Client: The target is a DUF5049 domain-containing protein from Eubacteriales, possibly just one domain of it: MTDTKERIKAGVKYVASTGITNMFDSPMVQRIAFDNGYYELVNFIEEHKKEYGHLILTGDFPEDFEP

The starting binder is a nanobody: QVQLQESGGGLVMTGGSLRLSCAVSGRISSIVSMAWFRQAPGKEREFVSGMLWALGFTYSADSVKDRFTISRDKTKNTVYLQMNSLKPEDTAVYYCAALTSGGLESSSSESAYDYWGQGTQVTVSS

How does it sit?

Consultant: Every structure here is computed, and each effect comes from a prediction model's rating of the interface, not from measurement. Numbering runs sequentially along each chain, without an antibody scheme.

The binder's CDR2 lies against two helical stretches: its L52, F57 and Y59 cover target residues between V12 and M23, while its A54 and L55 meet target L55, T58 and G59. CDR3 follows the target loop from G19 to D25, mostly through hydrogen bonds. From CDR1, V32 touches target F24. This design is the current lead, against which mutants are compared.

Client: What does Y59I/L104E do?

Consultant: Binder Y59 rests on target A16, S17 and G19, and binder L104 on D25. With both replaced, predicted affinity is far lower, and the model cannot place the binder reliably. Losing a flat ring could hurt, as could putting glutamate beside an aspartate, but the pair doesn't separate the two.

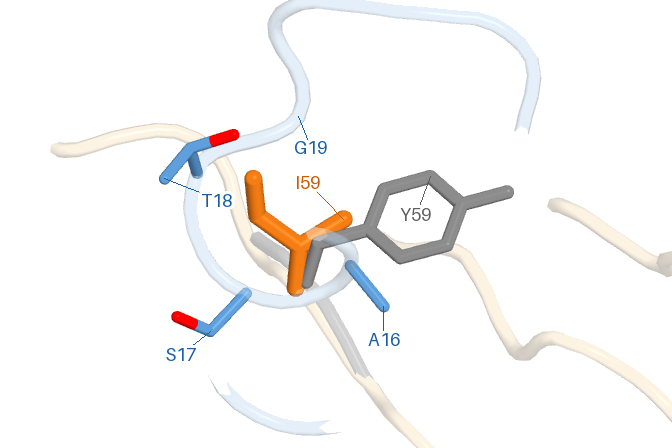
Y59I laid onto the earlier pose near target A16 to G19, with the old side chain gray, the new one orange and target residues blue. Throughout, dashed lines are the polar contacts of just the one model drawn; the text goes by what most predictions agree on, which may be fewer bonds.

Client: And L52W/S107K?

Consultant: Binder L52 sits against target A16 and M23, and binder S107 hydrogen-bonds to the backbone of T21. Predicted affinity is much lower, with no dependable binding mode. Both substitutions add bulk, so either might crowd the interface.

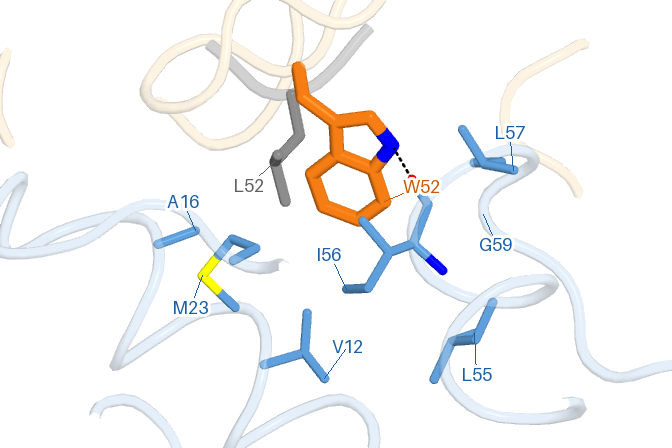
L52W with target residues including V12, A16 and M23.

Client: Binder S106 hydrogen-bonds to the backbone of target G19 and I20. What happens with S106G?

Consultant: Predicted affinity is about the same, so the lead stays. Glycine only grazes target G19 through N22, which suggests that the serine's bonds are dispensable here.

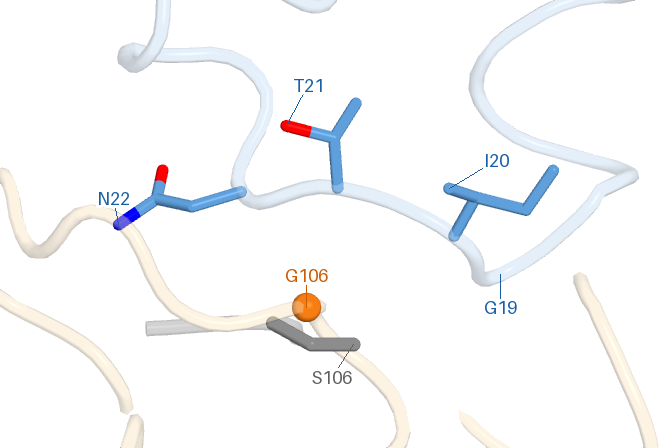
S106G beside target G19, I20, T21 and N22.

Client: How about Y59P/L99K?

Consultant: That replaces the binder's ring over target A16, S17 and G19, along with a leucine that just brushes N22. The mutant has far lower predicted affinity and no trustworthy pose. Proline may distort the strand, or lysine may disturb the base of CDR3.

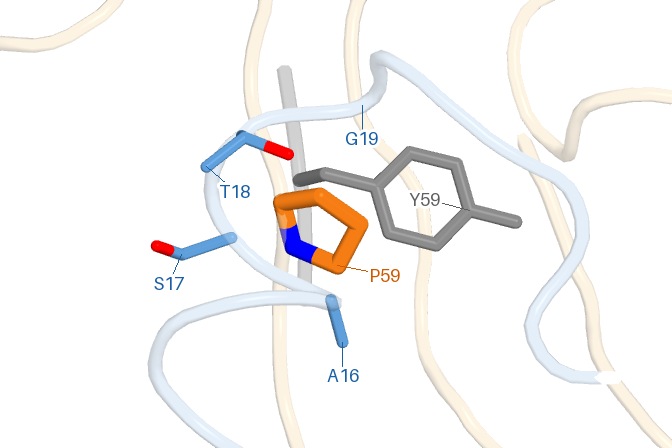
Y59P with target A16, S17, T18 and G19.

Client: What about L55P/S107D?

Consultant: The binder's L55 contacts the target's own L55 and G59, while binder S107 bonds to the T21 backbone. Predicted affinity is again far lower, and the placement is uncertain. Proline could bend CDR2, and aspartate could be repelled by backbone carbonyls; either might be responsible.

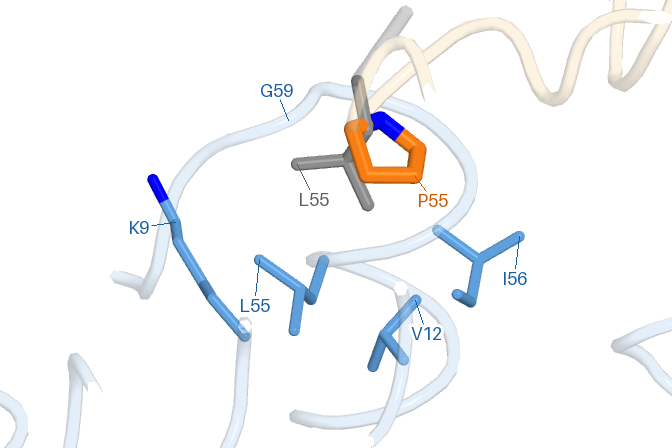
Binder L55P laid onto the earlier pose, near target V12, L55, I56 and G59.

Client: Binder A54 lies against target T58. How does A54V fare?

Consultant: Just two extra methyl groups leave predicted affinity much lower, and the model settles on no clear arrangement. I infer that this part of CDR2 has little room for a branched side chain.

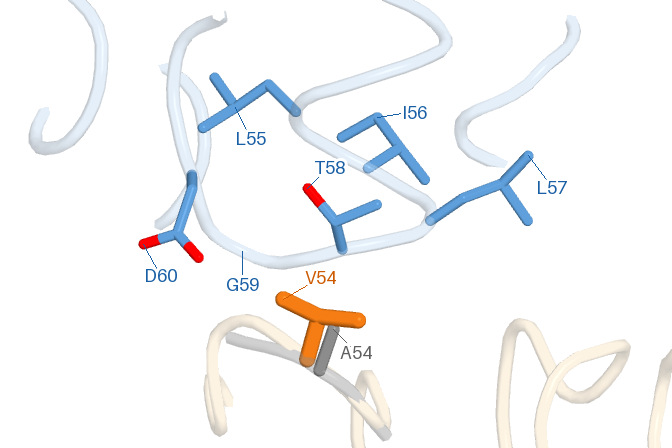
A54V laid onto the earlier pose, beside target L55 through D60.

Client: And V32I, where the binder's valine touches target F24?

Consultant: Predicted affinity is essentially unchanged. Isoleucine keeps the F24 contact, and binder L99 settles against N22. Either aliphatic side chain seems to suit the phenyl ring.

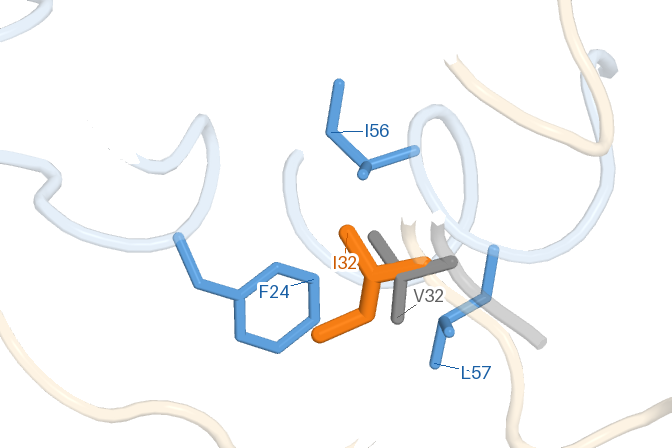
V32I with target F24, I56 and L57.

Client: What does L104V do to the binder's leucine against target D25?

Consultant: It makes no real difference to predicted affinity. Valine still reaches D25, and binder L99 again meets N22. The leucine's extra length apparently adds little.

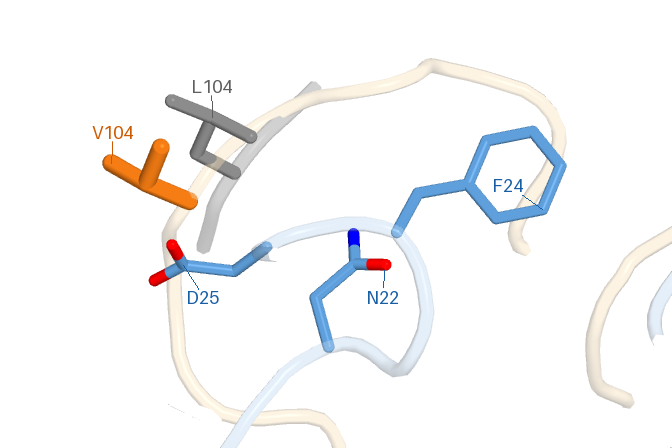
L104V near target N22, F24 and D25.

Client: Y59H changes the binder's ring over target A16, S17 and G19. What comes of it?

Consultant: Predicted affinity holds roughly level. Histidine lies against target S17, T18 and G19 and hydrogen-bonds to the S17 backbone. Meanwhile binder L52 loses A16, and binder S106 and S107 lose their bonds to I20 and T21. A smaller ring seems workable, with gains and losses perhaps cancelling.

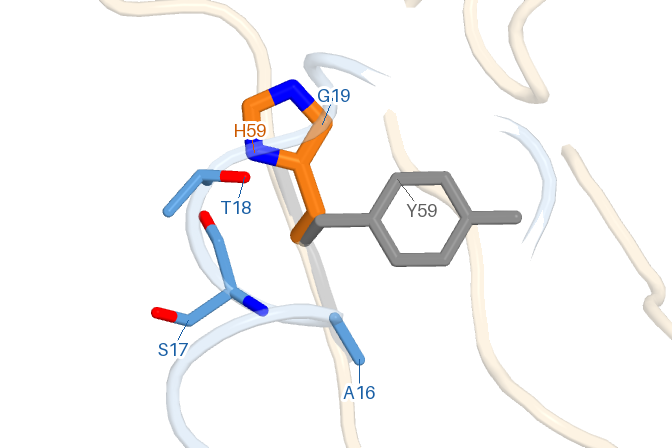
Y59H with target A16, S17, T18 and G19.

Client: What about L55I, at the binder leucine touching target L55 and G59?

Consultant: Predicted affinity is far lower, and no reliable pose emerges. Isoleucine is the same size and similarly hydrophobic, so shape is the likely issue: it branches right beside the backbone, which may not suit this turn.

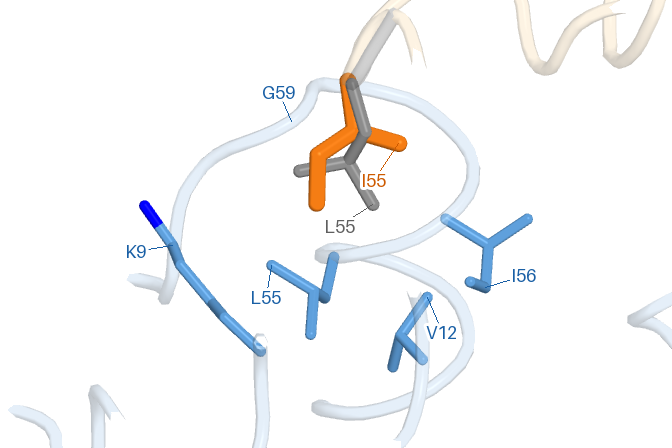
Binder L55I laid onto the earlier pose, near target K9, V12, L55 and G59.

Client: And Y59E, at the binder's contact with target A16, S17 and G19?

Consultant: Much lower predicted affinity results, with the binder's position unresolved. Taking all the substitutions there together, this helix end seems to favor a flat ring. Its exposed carbonyls could also repel glutamate.

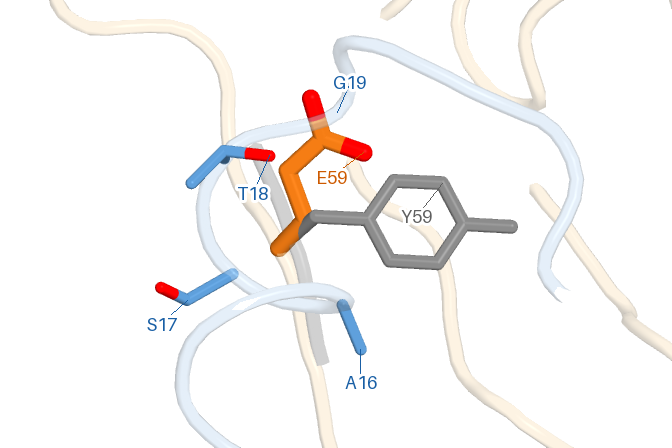
Y59E laid onto the earlier pose, beside target A16 to G19.

Client: Binder S108 hydrogen-bonds to the backbone of target G19. How does S108R do?

Consultant: Predicted affinity is lower, and the pose is too uncertain for contacts to explain why. The starting design remains the current lead.

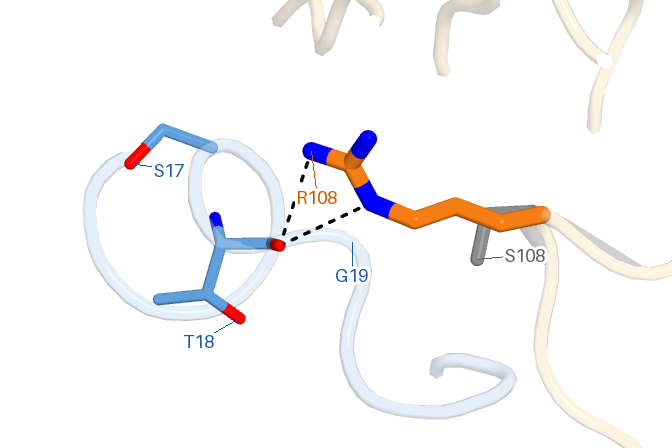
S108R near target S17, T18 and G19.

Client: Binder G102 has no consistent contact with the target. What does G102I do?

Consultant: Predicted affinity stays about where it was. Isoleucine does reach target F24, so an added contact is not necessarily an improvement.

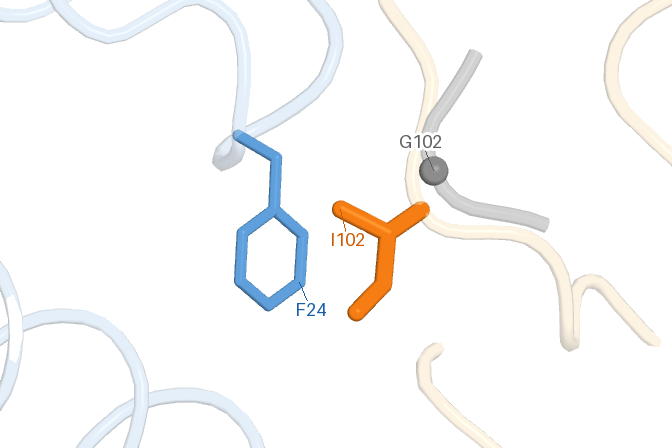
G102I with target F24.

Client: And G102R, at that same glycine?

Consultant: Predicted affinity is higher, and this mutant becomes the current lead. Arginine lies against target F24 and L57. Binder S101 and E105 also gain hydrogen bonds from their backbones to N22. Arginine's long chain and flat guanidinium may cover that patch better than isoleucine can, helping to seat CDR3.

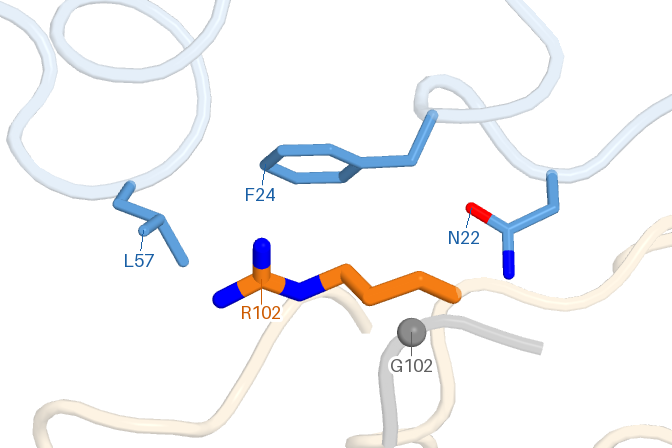
G102R with target N22, F24 and L57.

Client: What does T58Y/S106Q do on that lead?

Consultant: The binder's T58 only skims target S17, and its S106 bonds to the G19 and I20 backbone. Predicted affinity is far lower. The pose shifts: tyrosine still only skims S17, and glutamine finds no lasting partner. Binder L104 and Y113 pick up F24 and T21, but binder L52 loses A16, S101 loses N22 and R102 loses F24. Since glycine is tolerated at 106, added bulk is a likelier cause than lost bonds, though it could be at either position.

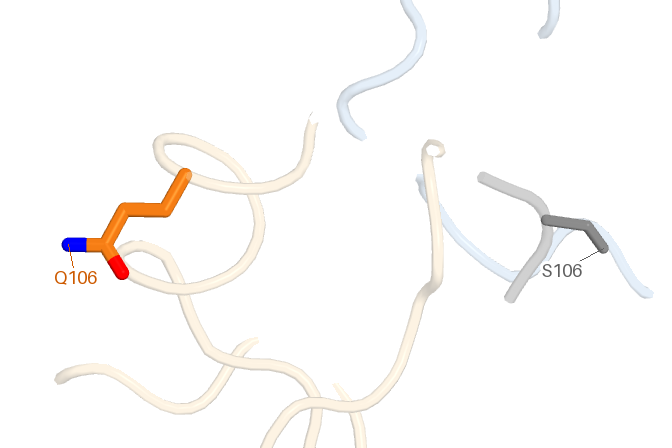
S106Q with the old binder laid onto the new pose, and no target residue close enough to be drawn.

Client: Binder L99 makes only slight contact with target N22. What about L99G?

Consultant: The mutant comes out lower in predicted affinity. Glycine has no stable target contact, and binder L52 loses A16. Binder S101 loses its bond to N22, and E105 trades its backbone-to-backbone bond for another to the same residue. Binder L55 gains target I56. The leucine probably supports the shape of CDR3 from behind.

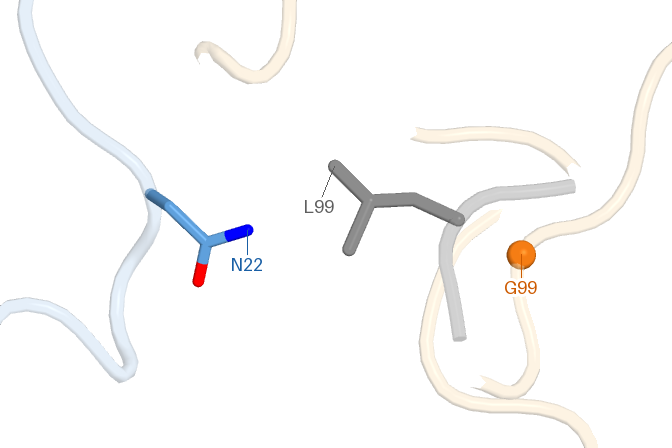
L99G near target N22.

Client: And L104Y/S107Q?

Consultant: In the current lead, binder L104 rests on target D25, and binder S107 lightly touches G19 through N22. Together the substitutions give higher predicted affinity and are carried forward. Tyrosine keeps the D25 contact, while glutamine lies against N22 and hydrogen-bonds to the M23 backbone. A neutral amide with that reach plausibly suits the loop, but neither substitution appears alone, so the credit stays with the pair.

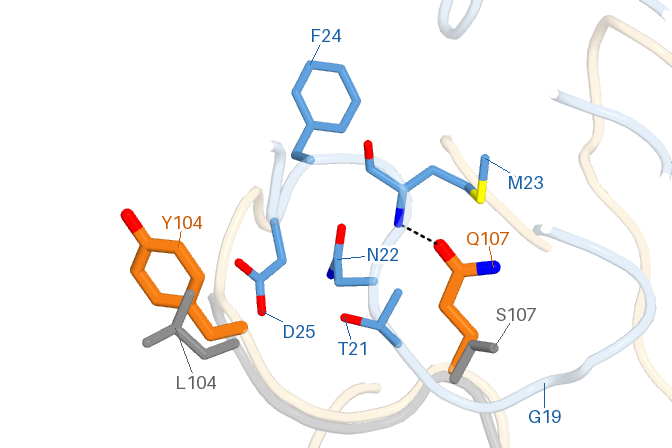
L104Y/S107Q with target G19 and T21 through D25.

Client: What does S108R do in this background, where the binder's serine still bonds to the target G19 backbone?

Consultant: This time predicted affinity is higher, and the mutant becomes the current lead. Arginine lies over G19 and hydrogen-bonds to the backbone of S17 and T18, where a helix end offers carbonyls to a positive donor. Binder A54 gains L57 and binder Y104 a bond from its backbone to T21, while binder S106 loses its bond to I20. The same substitution lowers predicted affinity in the starting design, so the intervening CDR3 changes probably position the arginine.

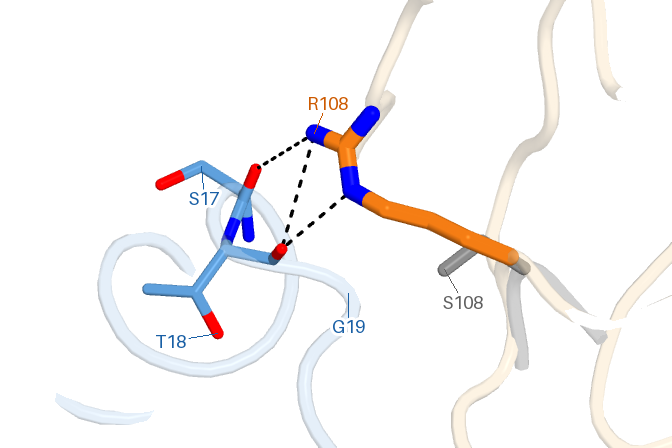
S108R with target S17, T18 and G19.

Client: Which design is best overall?

Consultant: That one, G102R/L104Y/S107Q/S108R, with far higher predicted affinity than the start and a confidently modelled interface. Its sequence is: QVQLQESGGGLVMTGGSLRLSCAVSGRISSIVSMAWFRQAPGKEREFVSGMLWALGFTYSADSVKDRFTISRDKTKNTVYLQMNSLKPEDTAVYYCAALTSRGYESQRSESAYDYWGQGTQVTVSS

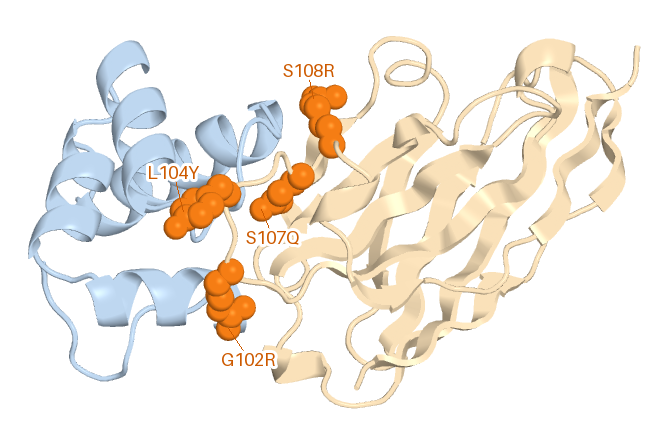
The final complex, with the target pale blue, the binder pale orange and side chains that differ from the start as orange spheres.

Client: So what does this target want from a binder?

Consultant: The predictions favor keeping CDR2's fit against the helices: a small alanine at binder 54, leucine at 55 and a ring, tyrosine or histidine, at 59. Binder L52 and F57 complete that surface, though neither is varied alone. Valine or isoleucine serves at 32, and leucine is preferred to glycine at 99.

The predicted gains come from CDR3. They favor arginine at 102 against target F24, tyrosine at 104 paired with glutamine at 107 along T21 to D25, and, with those in place, arginine at 108 bonding to the S17 and T18 backbone. Serine or glycine fits at 106.

They disfavor branching next to the backbone at binder 54 or 55, glutamate at 59, and arginine at 108 in the otherwise unchanged CDR3. The prolines, tryptophan at 52, charges at 99, 104 or 107, and bulk at 58 or 106 appear only in pairs with much lower predicted affinity, so each is suspect without being individually to blame.